Mutating a nanobody against muconolactone delta-isomerase

The target was muconolactone delta-isomerase from Actinomycetes: MRMVMTMQMETEAANRAIADGSLATVMDSMMERVNPEAVYYTTRDGMRTAYVFFELNEPAQMMDVAEPLFVGLKAKIDFAPAMTPDDVRQGMSRLSKR

The starting nanobody, numbered sequentially rather than by an antibody scheme, was: EVQLVESGGGLVQAGGSLRLFCAASGFNVEYFKIAWLRQAPGKRREWVALIEKFGDTEYADSVKDRFTISRDNAKNTVSLQMNSLKPEDTAIYFCARVRGDDYVLWGQGTQVTVSS

All structures and binding outcomes here were predicted from modelled complexes, and none was measured.

Trial 1 put Y31W into the binder's CDR1, and the target was predicted to find it a looser partner. Tryptophan offered a larger aromatic surface, but neither this mutant nor the starting nanobody settled into a reliable pose, so contacts could not explain the difference. The start remained the parent sequence.

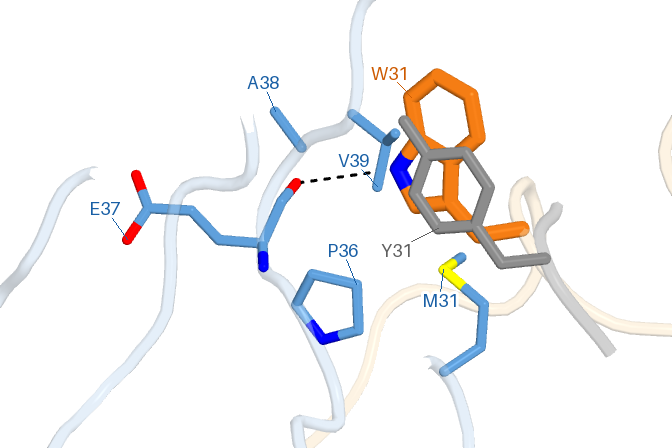
Y31W is shown near target M31 and P36 to V39, with the old side chain gray, the new one orange and target residues blue. Dashes in these pictures mark polar contacts in a single prediction; the text goes by what most predictions agree on, which may be fewer bonds.

Trial 2 looked at F32G, also in CDR1, which impaired predicted binding. Glycine removed the ring and allowed the backbone more freedom. The placement on the target stayed uncertain, and the mutation was dropped.

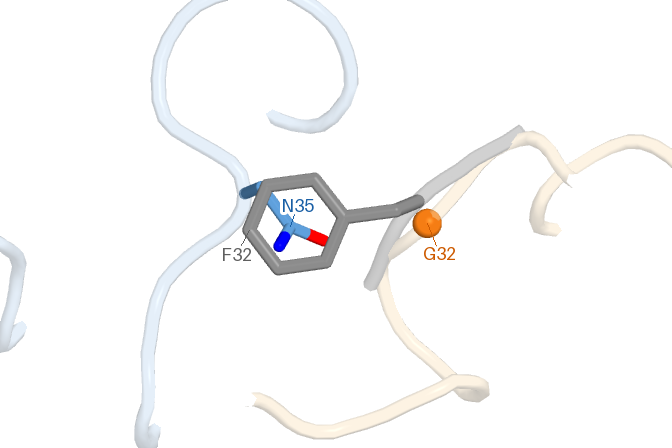
F32G is shown with target N35, with the old binder laid onto the new pose.

Trial 3 combined G26L and N28L in CDR1 with R97K in CDR3, and as a result predicted affinity decreased. The leucines made CDR1 greasier, while lysine preserved the positive charge at 97. No trustworthy complex emerged, and the loss could not be assigned to any one mutation.

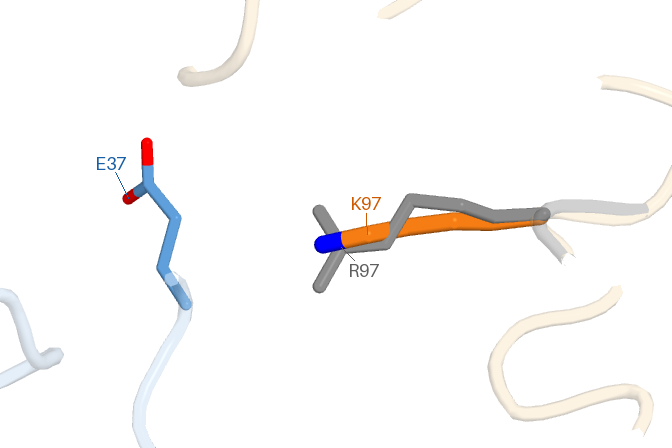
R97K is shown with target E37, with the old binder laid onto the new pose.

In trial 4, the modelled interface after F27V was plausibly less stable. An aromatic residue here often supports the CDR1 loop, so valine may have left a gap, but there was no dependable pose to check that against.

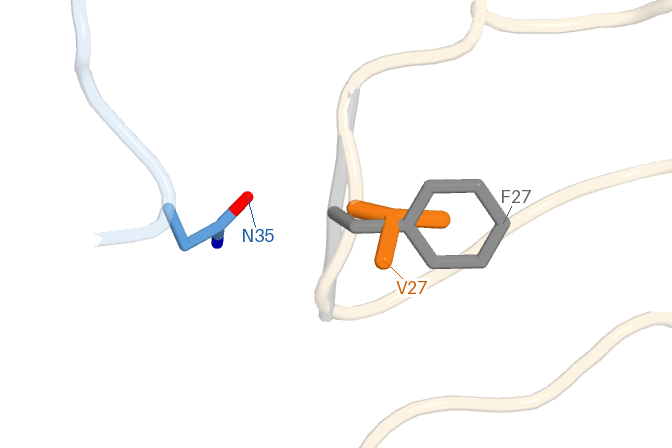
F27V is shown with target N35, with the old binder laid onto the new pose.

In trial 5, with Y31E and F32I in CDR1 and V98I in CDR3 included, the binder was predicted to underperform the parent sequence. The neighboring CDR1 rings gave way to an acid and a branched aliphatic side chain, and position 98 grew a little. The docking remained unresolved.

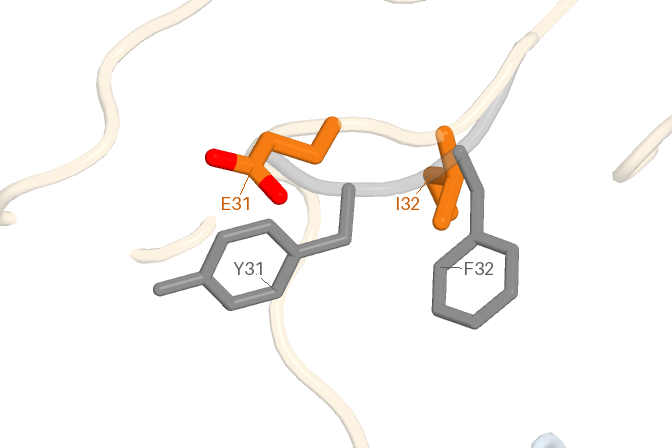
Y31E and F32I are shown with the old binder laid onto the new pose and no target residue close enough to draw.

Trial 6 made the F32L, R97K, R99H mutant, which was expected to bind less avidly than the parent sequence. It lost a ring from CDR1 and both arginines from CDR3, though lysine kept one of the charges. Again there were no credible contacts to interpret.

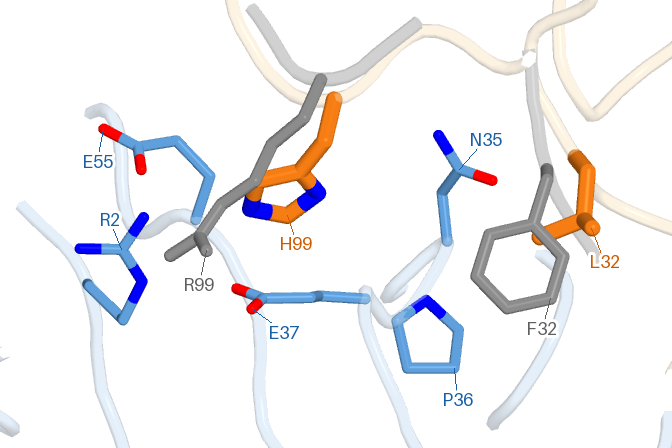
F32L and R99H are shown with target R2, N35, P36, E37 and E55, with the old binder laid onto the new pose.

When trial 7 engineered Y31S and F32L into CDR1, the model made the binder a looser partner. Both aromatic side chains became smaller ones, one polar and one hydrophobic, and the nanobody still had no definite place on the target.

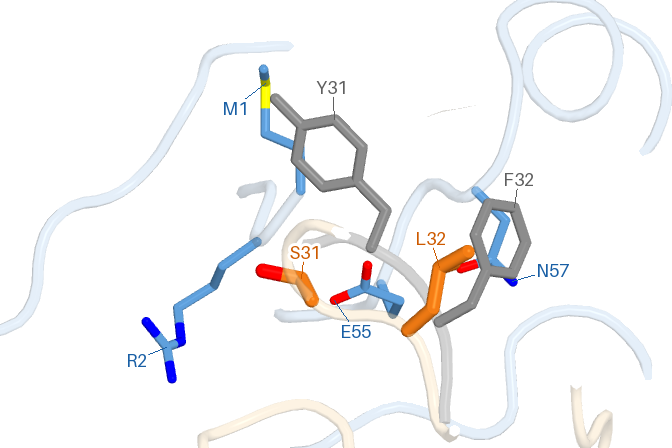
Y31S and F32L are shown with target M1, R2, E55 and N57, with the old binder laid onto the new pose.

Trial 8 looked at Y31D alone, which impaired computed binding. A short, charged side chain replaced the ring without producing a convincing pose. With none of these mutations kept, the parent sequence was still the start.

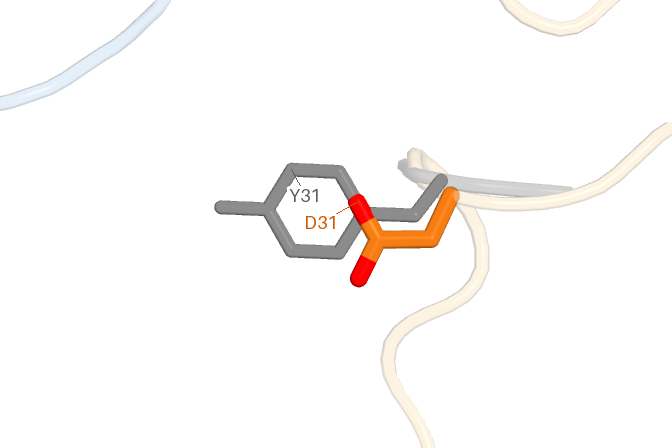
Y31D is shown with the old binder laid onto the new pose and no target residue close enough to draw.

Trial 9 made K53R in CDR2, and predicted affinity increased greatly. Where the lysine version had no settled pose, R53 formed a salt bridge with target D28 and lay against target M31, both in a helix. The charge was unchanged, so the gain probably came from arginine's longer reach and flat guanidinium group, which can pair with a carboxylate while packing against a hydrophobic neighbor. This became the parent sequence.

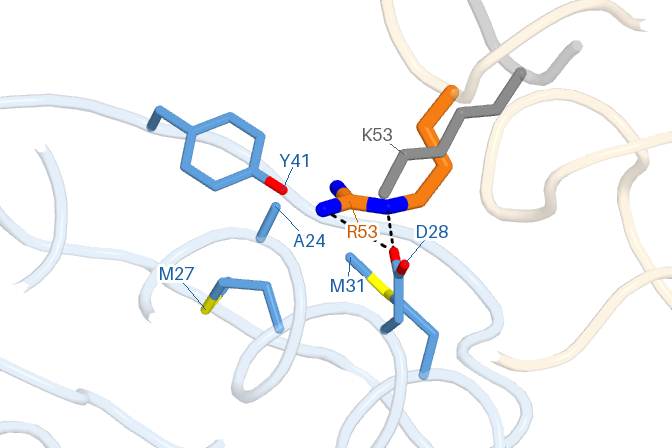
K53R is shown with target A24, M27, D28, M31 and Y41.

In trial 10, the modelled interface after Y31F and K33R in CDR1 and R99D in CDR3 was plausibly more stable. Binder Y31 had rested on target P36, A38 and V39, with a hydrogen bond to the V39 backbone. F31 gave up that bond, kept the packing and also reached target M31, a good hydrophobic match. Binder K33 had made no lasting contact, whereas R33 formed a salt bridge with target D28.

Binder D99 leaned on target E32 as R99 had, but brought a negative charge close to target D28. Elsewhere, the backbone of binder G100 gained a hydrogen bond to target D28, and binder N28 lost one to the backbone of target E37. The gains presumably outweighed the repulsion, although no single mutation could be credited. All three were carried forward.

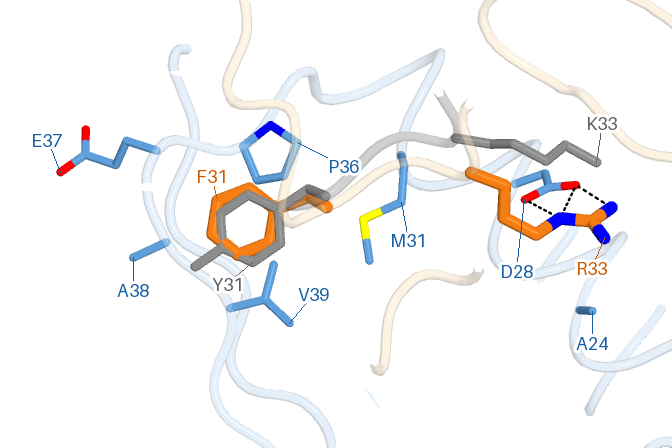
Y31F and K33R are shown with target A24, D28, M31, E32's helix neighbors aside, and P36 to V39.

In trial 11, with R97P included in CDR3, the binder was predicted to underperform the parent sequence by a wide margin. R97 had formed a salt bridge with target E32, and the mutant no longer docked reliably. Proline removed the charge and also restricted the backbone at the base of the loop, and either could have done the damage. R97 stayed.

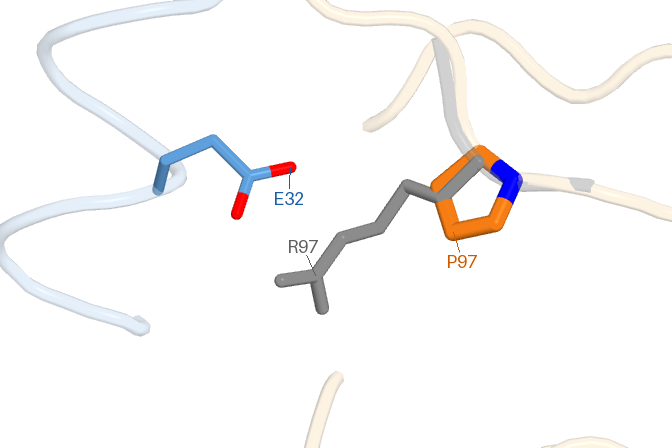
R97P is shown with target E32, with the variant laid onto the earlier design's pose.

Trial 12 made the F32M mutant, which was expected to bind far less avidly than the parent sequence. Binder F32 had sat against target M31 and E32, and with methionine the pose became uncertain. A flexible hydrophobic chain was apparently a poor substitute for a rigid, flat ring, and F32 was retained.

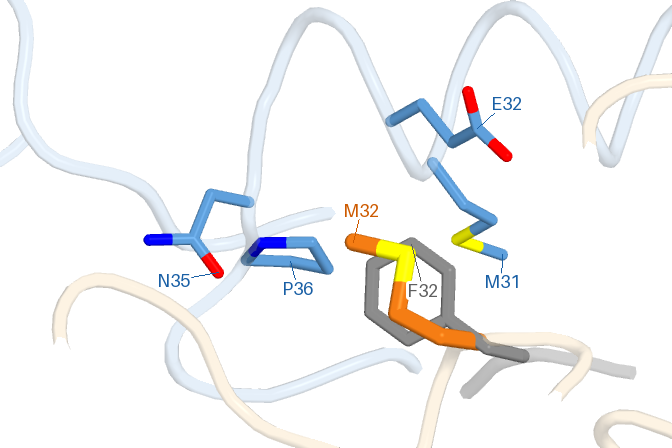
F32M is shown with target M31, E32, N35 and P36.

When trial 13 engineered V104H into CDR3, the target was predicted to find the binder a tighter partner. V104 had only grazed target E32, and H104 made no consistent contact in this model, so the contacts did not explain the gain. The mutation joined the parent sequence.

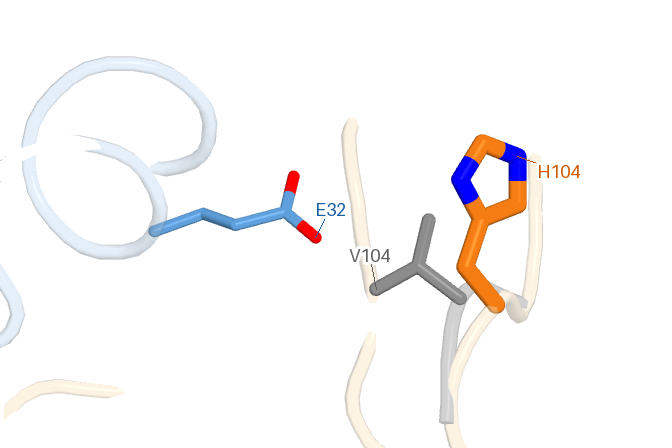
V104H is shown with target E32.

Trial 14 looked at E52G in CDR2 together with D99N in CDR3, which improved predicted binding. Position 52 had no persistent target contact as either glutamate or glycine. In the parent sequence, binder D99 sat near the like charge of target E32. The neutral N99 instead packed against target D28 and hydrogen bonded to target S29 and E32, while binder R53 picked up packing on target M31, a contact also seen in trial 9. Both mutations removed an acid from a binder facing an acidic helix, which was a likely benefit, but their effects were not separated. Both were kept.

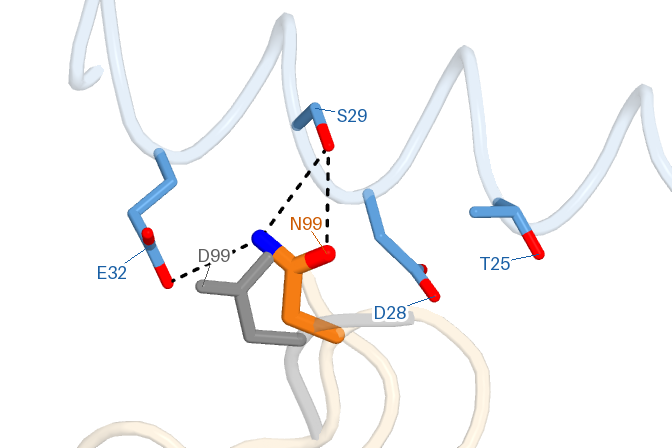
D99N is shown with target T25, D28, S29 and E32.

Trial 15 made N28S in CDR1, and predicted affinity held about level. Binder N28 had just brushed target N35, P36 and E37, and the shorter serine made no regular contact. Those glancing contacts seemed to contribute little, and the parent sequence stayed as it was.

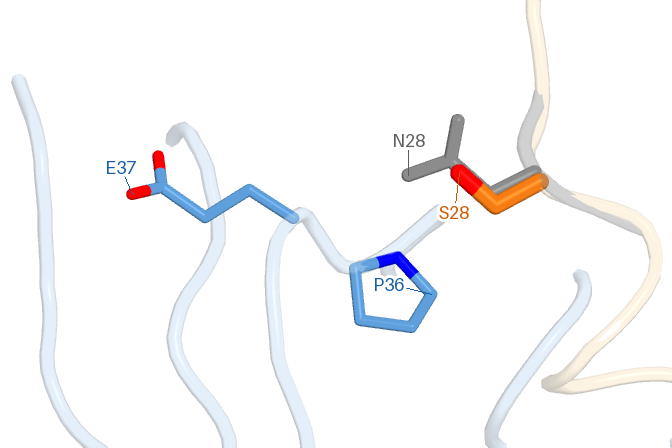
N28S is shown with target P36 and E37.

In trial 16, the modelled interface after F32L was plausibly much less stable. Leucine still packed on target M31 but lost the contact F32 had with target E32, and binder R53 lost a hydrogen bond to the backbone of target A24. Binder N28 gained a hydrogen bond to the backbone of target P36 and binder R97 gained packing on target E32, but these evidently did not compensate. Together with F32M, this suggested that the site needed the ring's shape as well as its hydrophobicity. The mutation was dropped.

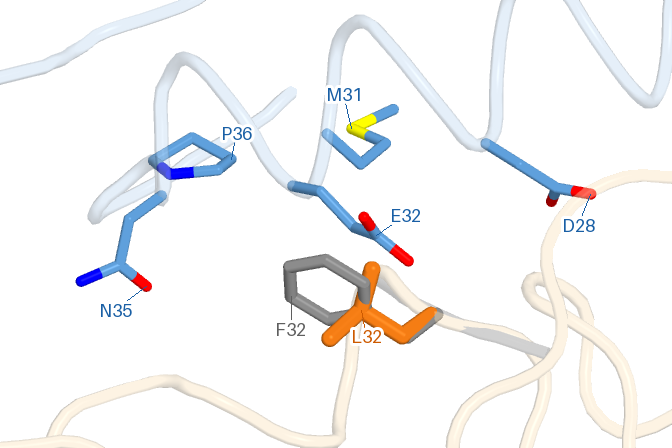
F32L is shown with target D28, M31, E32, N35 and P36.

In trial 17, with N99H included in CDR3, the binder was predicted to track the parent sequence closely. Histidine kept the packing on target D28 and lay against target S29, but lost asparagine's hydrogen bonds to target S29 and E32. Those bonds therefore appeared replaceable, and avoiding a negative charge may have mattered more. N99 was kept.

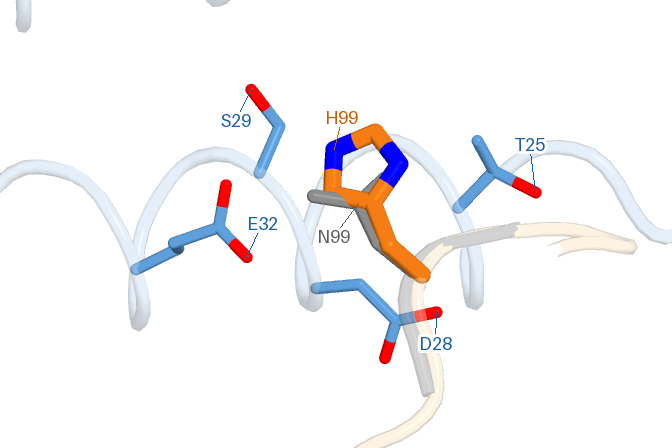
N99H is shown with target T25, D28, S29 and E32.

The best design came from trial 14 and carried Y31F, K33R, E52G, K53R, R99N and V104H. It had a confidently modelled interface and was predicted to bind far better than the start.

Its sequence was: EVQLVESGGGLVQAGGSLRLFCAASGFNVEFFRIAWLRQAPGKRREWVALIGRFGDTEYADSVKDRFTISRDNAKNTVSLQMNSLKPEDTAIYFCARVNGDDYHLWGQGTQVTVSS

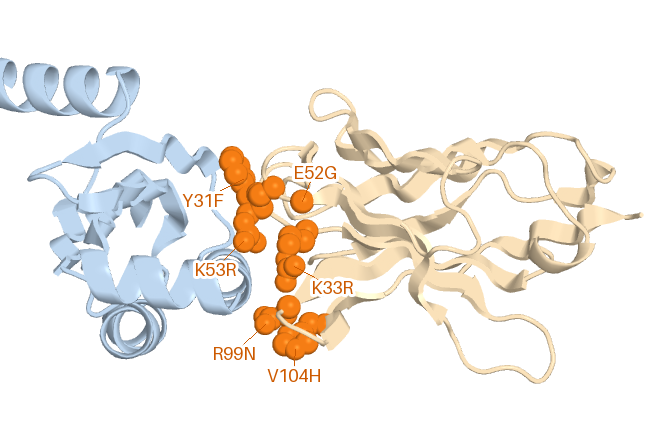
The whole final complex is shown with the target pale blue, the binder pale orange and side chains that differ from the start as orange spheres.

The predictions favored a binder that met the target's acidic helix with arginines and neutral polar groups. Target D28 formed salt bridges with binder R33 and R53 and a hydrogen bond with the G100 backbone. R53 also packed on target M27 and M31 and hydrogen bonded to the backbone of target A24, and lysine there did far worse. Target E32 paired with binder R97 and, in the final model, hydrogen bonded to N99 and H104. Position 99 accepted asparagine or histidine about equally well.

Beside those charges, the predictions favored aromatic rings. Binder F32 covered target M31 and E32, F31 lay along target P36 to V39, and F54 packed on target Y41, though position 54 was never varied. At the edge, the backbone of binder G26 hydrogen bonded to target N35, and binder position 28 tolerated serine. The things to avoid were replacing F32, even with leucine or methionine, putting proline at 97 and, more tentatively, leaving acidic side chains near target D28 and E32.